# Reviewing a minibinder against single-strand DNA-binding protein (RPA1)

The binder covers a patch of strands and loops on single-strand DNA-binding protein (RFA1, also called RPA1), where exposed aromatic rings lie among polar and positively charged side chains. It is an 88-residue minibinder that meets this surface with three helices.

Target sequence: MTTIDEAKNMRSGINVEGTVERKSEVRNVNTKAGSTVDVADAMLVDNGMEIKITLWAEDANNIQNGDKIKIENGYTNEFKGEVQLGKGKFGKLEKI

Starting design: MTEEQKRRFRDDRREYREVRGQLLAHLAQDPGDAGLRRGRRYMREFYPELVADVREAESPDAAEYYLDELNDLVAALRRIVREYRARQ

Predicted structure:
């Protein structure tokens, strides 16, 4: 398990915990013809540190502000100078 | 795609080629290893379609979705190689 600030300096293999805050409205994104996916943005906050996280599909609907979650095998991306945390099908997101 | 997303796409594809080379070299020396075989299956099953999906994305949001999936694949392959090396 790493801190949120440590995770910002990692590319992959990230295991981190935190509380979900400032979750956006869920929106629907057209991914390809005939297919859509739900998405929401939020912050993962722990011990005064925070990182943007994108919640896709069922996570966008199931995870709410105040939930404490654990991410296993996450990765980071940079978008508009901001580091954000990702989790996909090969990683894991659990409520704890 | 935004310019940052294009840079991520290039970086992801470079990182994929690196880990693919490592995985296949190890698999050539140890063809029965279950982890390495799983990684080869992931590469065959997911990579070509994800690259196509990124290229065909109609919006920055769609591109972000598929880039996140591509990043996830690369991270999974890196984990497979790392765990294999730890067992040697």
């Amino acid at each position: 398990m790493t801190t949120i600030d440590e995770a910002k300096n990692m590319r992959s293999g990230i295991n981190v915990e935190g509380t979900v805050e400032r979750k956006s409205e869920v929106r629907n994104v057209n991914t390809k013809a005939g297919s859509t996916v739900d998405v929401a943005d939020a912050m993962l906050v722990d011990n005064g540190m925070e990182i943007k996280i994108t919640l896709w599909a069922e996570d966008a609907n199931n995870i709410q502000n105040g939930d404490k979650i654990k991410i296993e095998n996450g990765y980071t991306n940079e978008f508009k100078g901001e580091v954000q945390l990702g989790k996909g099908k090969f990683g894991k997101l659990e409520k704890i | 795609m935004t310019e940052e997303q294009k840079r991520r796409f290039r970086d992801d594809r470079r990182e994929y080629r690196e880990v693919r080379g490592q995985l296949l070299a190890h698999l050539a020396q140890d063809p029965g290893d279950a982890g390495l075989r799983r990684g080869r299956r992931y590469m065959r099953e997911f990579y070509p379609e994800l690259v196509a999906d990124v290229r065909e994305a109609e919006s920055p949001d769609a591109a972000e979705y598929y880039l996140d999936e591509l990043n996830d694949l690369v991270a999974a392959l890196r984990r497979i190689v790392r765990e294999y090396r730890a067992r040697q």

All structures and binding changes described here are computed predictions, not laboratory measurements. Each design is built on and compared with the reference, meaning the best design so far, and its substitutions are kept only if it becomes the new reference.

## 1. D72I

Binder D72, on helix 3, rests against target Y75, G88 and F90 and hydrogen-bonds to the backbone of K89 and F90. With D72I, the binder is expected to bind less tightly. No reliable placement emerges, but a likely cause is that isoleucine cannot supply those hydrogen bonds.

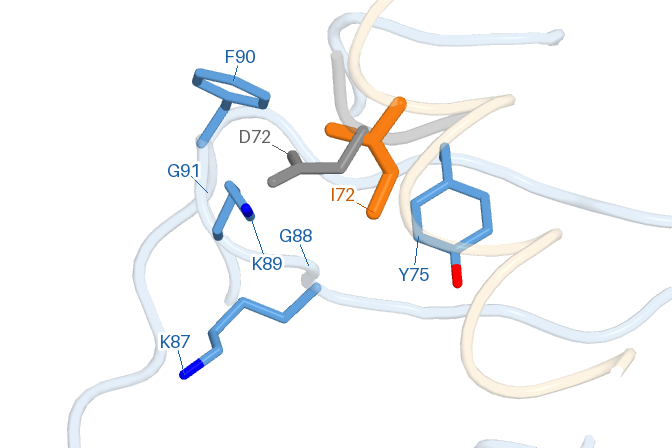
D72I beside target Y75 and the K87–G91 loop, with the old side chain gray, the new one orange and target residues blue. Each close-up shows one of several predicted models, with close polar atoms joined by dashes; only those that persist from model to model count as bonds in the text.

## 2. R79G

Binder R79, farther along helix 3, only grazes target N73. The R79G change seems to do nothing to predicted binding. Glycine makes no lasting contact, while binder Y66 gains one with target K32. The arginine apparently contributes little.

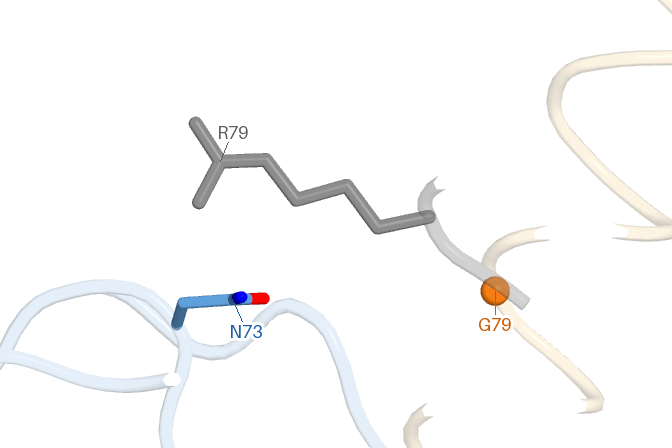
R79G beside target N73.

## 3. D68Y

D68Y replaces a helix 3 aspartate that hydrogen-bonds to target W56 and N77 and meets Y75 through both packing and a backbone hydrogen bond. It leaves the design an equally good binder in the prediction. The tyrosine lies against target W56, G86, K87 and G88 and bonds to the K87 backbone, so new contacts may offset those given up.

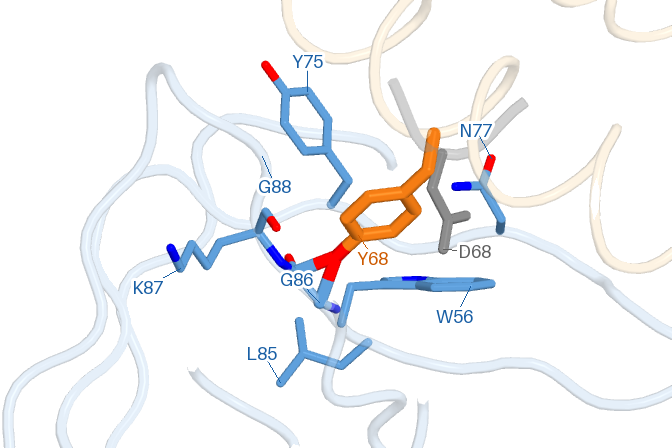
D68Y among target W56, Y75, N77 and L85–G88.

## 4. D53L and D61N

Binder D53, on helix 2, forms a salt bridge with target K32; D61, on helix 3, forms one with target R27 and touches V29. With D53L and D61N, the binder is expected to bind far less tightly. Its position becomes uncertain. Losing the negative charges opposite these basic residues is a plausible cause, though neither substitution can be blamed individually.

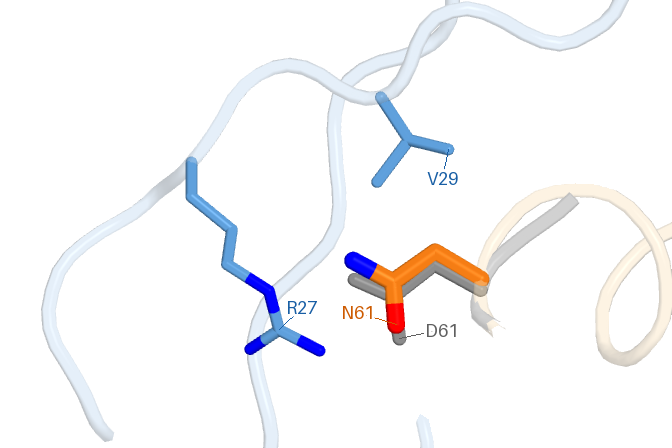
D61N near target R27 and V29, with the variant overlaid on the reference pose.

## 5. Y65L

Binder Y65, on helix 3, sits against the target strand residues T31, V37 and W56. The Y65L change seems to hurt predicted binding. The complex cannot be modelled with confidence; leucine is hydrophobic, but probably lacks the reach and flat face to span this patch.

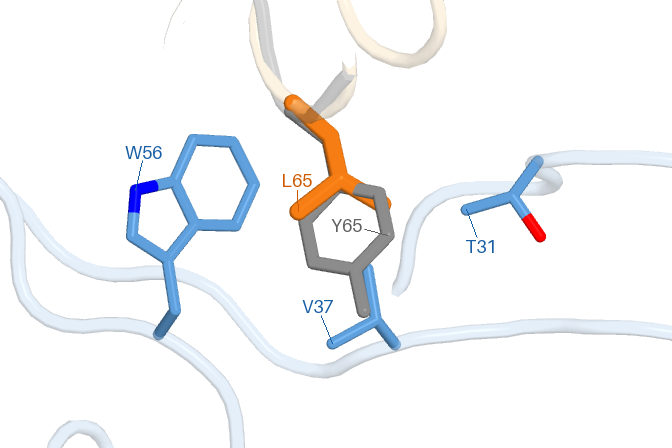
Y65L beside target T31, V37 and W56.

## 6. D72S

D72S shortens and neutralizes the binder side chain that touches target Y75, G88 and F90 and bonds to the K89 and F90 backbone. It leaves the design a much stronger predicted binder, and this becomes the reference.

Serine keeps those hydrogen bonds, adds one to the target K87 backbone and still touches G88 and F90. Binder Y66, E69 and R79 gain contacts with target K32, K89 and N73, respectively, while binder D68 loses its bond to target N77. A small hydroxyl probably fits close to the loop without the cost of burying a charge.

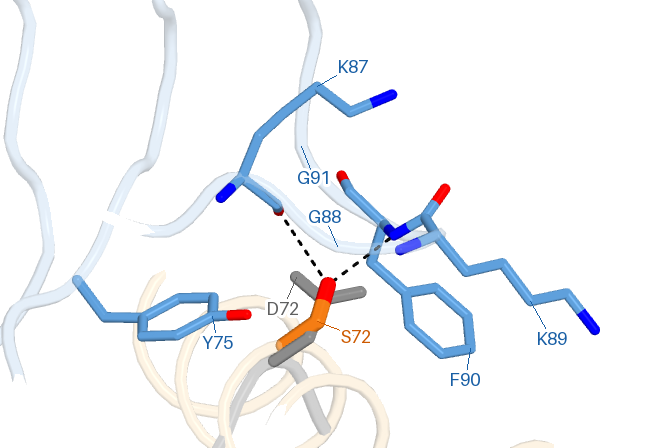
D72S beside target Y75 and the K87–G91 loop.

## 7. A75H

Binder A75, on helix 3, makes a backbone hydrogen bond to target N73. With A75H, the binder is expected to bind less tightly. Histidine touches target S12 instead, and the salt bridge from binder D12 to target R11 disappears. The larger side chain may nudge the helix out of position.

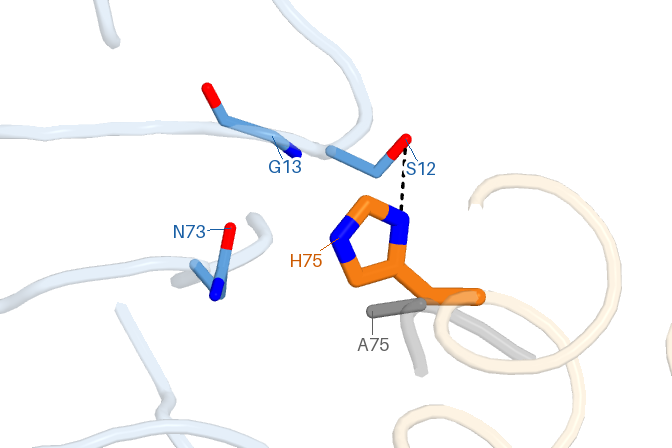
A75H near target S12, G13 and N73.

## 8. S72Y and A75Y

Binder S72 bonds to the backbone of target K87, K89 and F90, and the backbone of binder A75 bonds to target N73. Together, S72Y and A75Y seem to hurt predicted binding badly. There is no dependable structure to inspect, but the rings probably need more room than this face of helix 3 has.

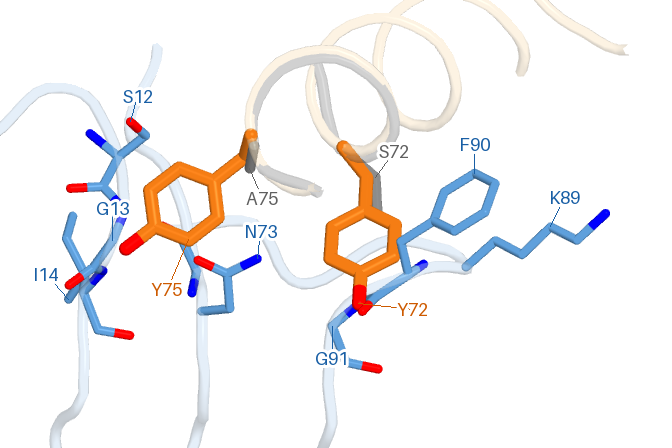
S72Y and A75Y overlaid on the reference pose, near target S12–I14, N73, G74 and K89–G91.

## 9. S72Y

S72Y alone replaces the serine that nestles against target G88 and F90 and bonds to their loop. It leaves the design a far weaker predicted binder. Placement is again uncertain, consistent with crowding at the loop. This substitution is enough for a large loss, so the effect of A75Y remains unknown.

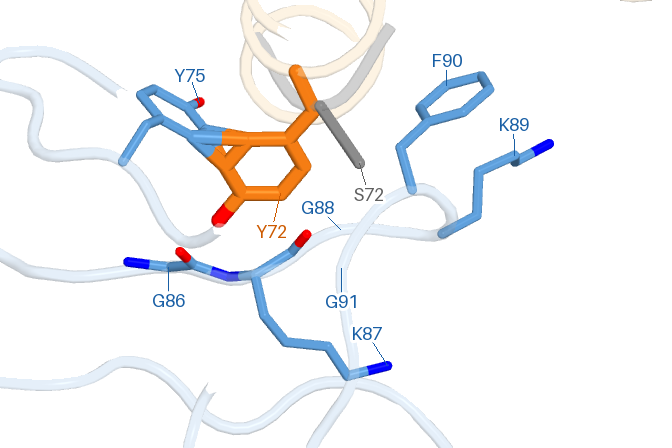
S72Y beside target Y75 and G86–G91.

## 10. D53M and S72A

Binder D53 pairs with target K32, while S72 bonds to the target loop backbone. With D53M and S72A, the binder is expected to bind far less tightly. Methionine only brushes K32, which also loses its contact with binder Y66. Alanine touches target Y75 and G88 but makes none of serine's hydrogen bonds. Either loss of polar contact, or both, could be responsible.

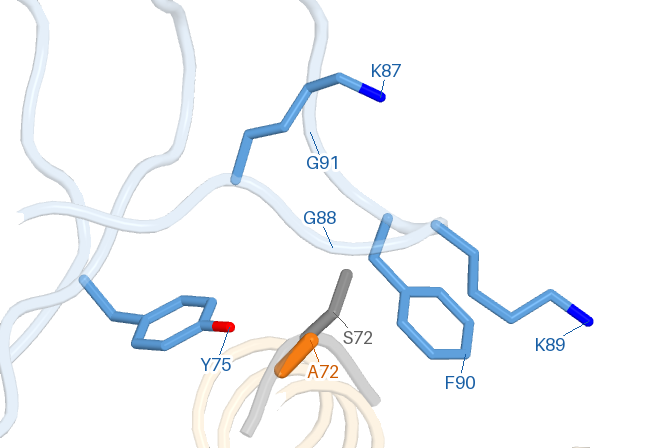
S72A beside target Y75 and the K87–G91 loop.

## 11. R82K

Binder R82, late in helix 3, makes only glancing contact with target G13 and N73. The R82K change seems to make no difference to predicted binding. Lysine has no consistent partner, suggesting that this peripheral position tolerates a swap that keeps the charge.

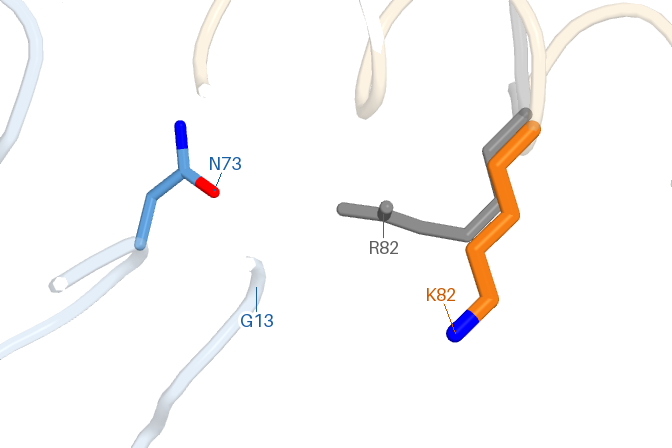
R82K near target G13 and N73.

## 12. L73Y

L73Y enlarges a helix 3 leucine that leans on target F90. It leaves the design a much weaker binder in the prediction. Tyrosine touches both K89 and F90 of the target, but binder F46 and E69 lose contact with K89, and binder D12 loses its salt bridge to target R11. The added bulk may displace its neighbours from the loop.

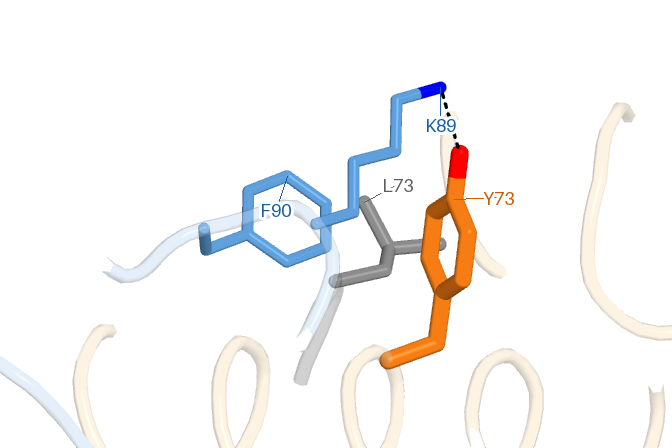
L73Y beside target K89 and F90.

## 13. F46M

Binder F46, on helix 2, lies against target K89 and F90. With F46M, the binder is expected to bind less tightly. Methionine keeps both partners, and binder E4 gains contact with target K80. However, binder D12 loses its salt bridge to target R11, and binder E69 leaves target K89. A flexible chain may support the loop less well than a rigid ring.

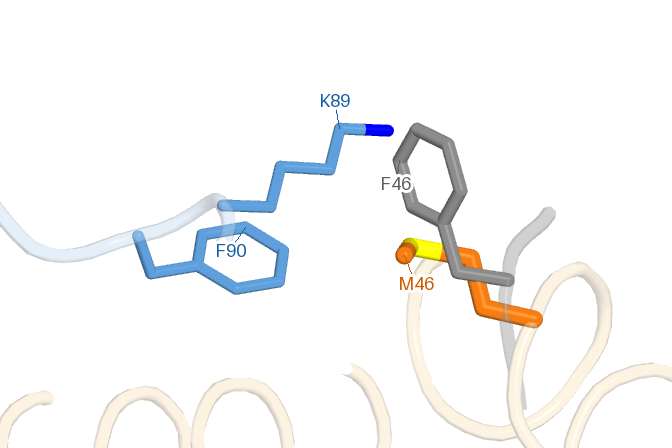
F46M beside target K89 and F90.

## 14. Y65Q

The ring of binder Y65 covers target T31, V37 and W56. The Y65Q change seems to hurt predicted binding severely. No trustworthy pose results. A polar amide probably suits this largely nonpolar patch even less than leucine does.

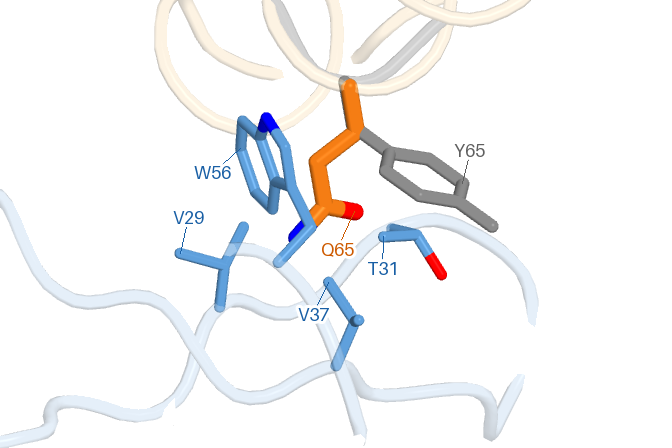
Y65Q overlaid on the reference pose, near target V29, T31, V37 and W56.

## 15. R79L

R79L replaces a binder arginine that now rests against target N73. It leaves the design a stronger predicted binder and joins D72S in the reference. Leucine keeps the N73 contact, while binder E69 loses target K89, so the contacts do not explain the gain. Leucine may offer packing that glycine cannot, without arginine's charge near a basic surface.

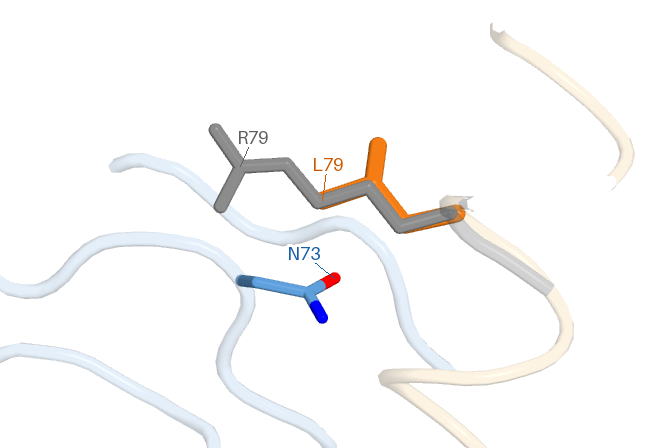
R79L beside target N73.

## 16. R78L and R82L

On helix 3, binder R78 hydrogen-bonds to target S12 and sits near the like charge of R11, while binder R82 skims target G13. With R78L and R82L, the binder is expected to bind far less tightly.

L78 touches target R11, and L82 has no stable contact. Binder E4, R8 and D68 gain contacts, but R8 loses its packing against target N77, D12 its salt bridge to target R11, and S72 its bond to target K87. This rearrangement may outweigh any relief of repulsion, though the two substitutions cannot be separated.

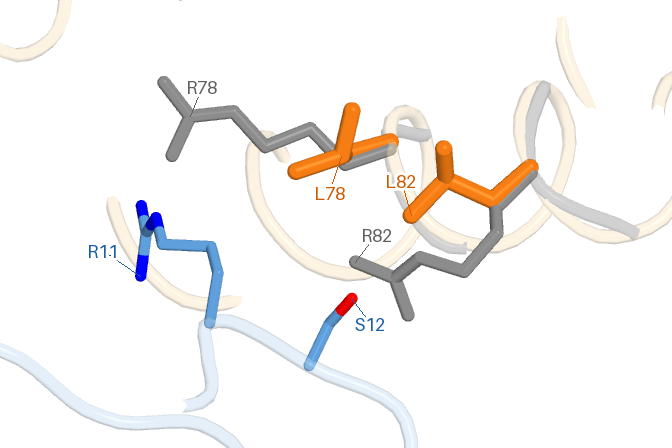
R78L and R82L with target R11 and S12, the reference binder overlaid on the new pose.

## 17. Y65R and Y66L

Binder Y65 contacts target T31, V37 and W56, and its neighbour Y66 contacts target T31 and K32. The Y65R and Y66L changes seem to hurt predicted binding greatly. The binding arrangement is unresolved. The result fits the earlier losses on removing the Y65 ring, although Y66L may contribute.

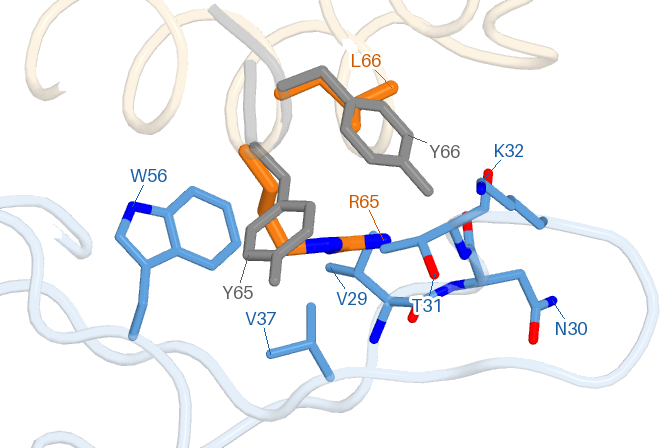
Y65R and Y66L overlaid on the reference pose, near target V29–K32, V37 and W56.

## 18. D12L and E64M

Binder D12, on helix 1, forms a salt bridge with target R11, and E64, on helix 3, lies against target W56. D12L and E64M leave the design a stronger predicted binder, and both enter the reference.

L12 hardly reaches R11, while M64 stays against W56. Binder D68 gains a hydrogen bond to W56 and trades one to target Y75 for packing, and binder S72 also meets Y75. Methionine plausibly suits the tryptophan ring better than glutamate does, but neither substitution is assessed alone.

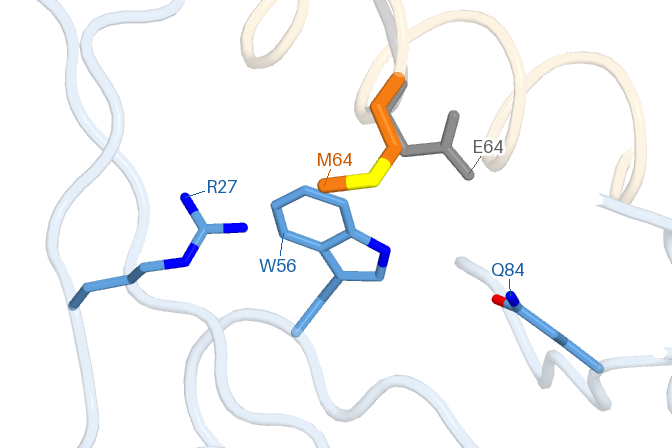
E64M near target R27, W56 and Q84.

## The resulting design

The best design overall carries D12L, E64M, D72S and R79L. It is predicted to bind far better than the starting design, with a confidently modelled interface.

Final sequence: MTEEQKRRFRDLRREYREVRGQLLAHLAQDPGDAGLRRGRRYMREFYPELVADVREAESPDAAMYYLDELNSLVAALRLIVREYRARQ

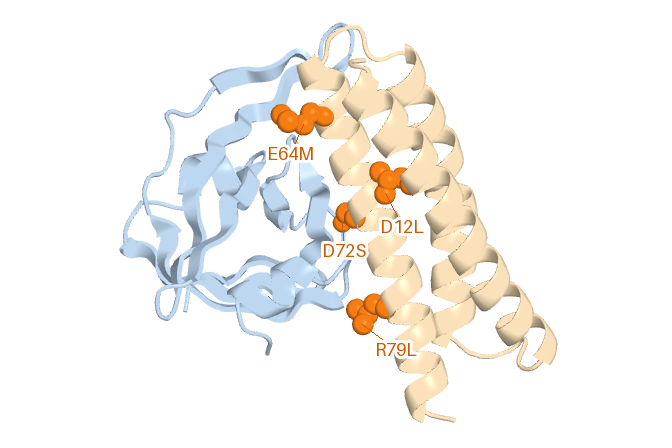
The final complex, with the target pale blue, the binder pale orange and side chains that differ from the start as orange spheres.

## What this target wants from a binder

The predictions favor an interface carried mainly by helix 3, with a small, neutral hydrogen-bonding side chain at binder position 72 against the target's K87–F90 backbone. Serine fares far better than aspartate, while isoleucine and tyrosine are disfavored. Around target F90, they favor leucine over tyrosine at binder position 73 and phenylalanine over methionine at 46. Alanine is preferred to histidine at binder position 75.

On the strands, the predictions favor an aromatic ring at binder position 65 over target T31, V37 and W56, and leucine at 79 beside target N73. Methionine at binder position 64 is favored jointly with leucine at 12. Position 68 accepts aspartate or tyrosine in the starting design, and 82 accepts arginine or lysine.

Evidence from paired substitutions favors keeping binder D53 and D61 opposite target K32 and R27, and avoiding leucines at both 78 and 82. Above all, the predictions argue against crowding the target's F90 loop or removing the ring that covers its W56 patch.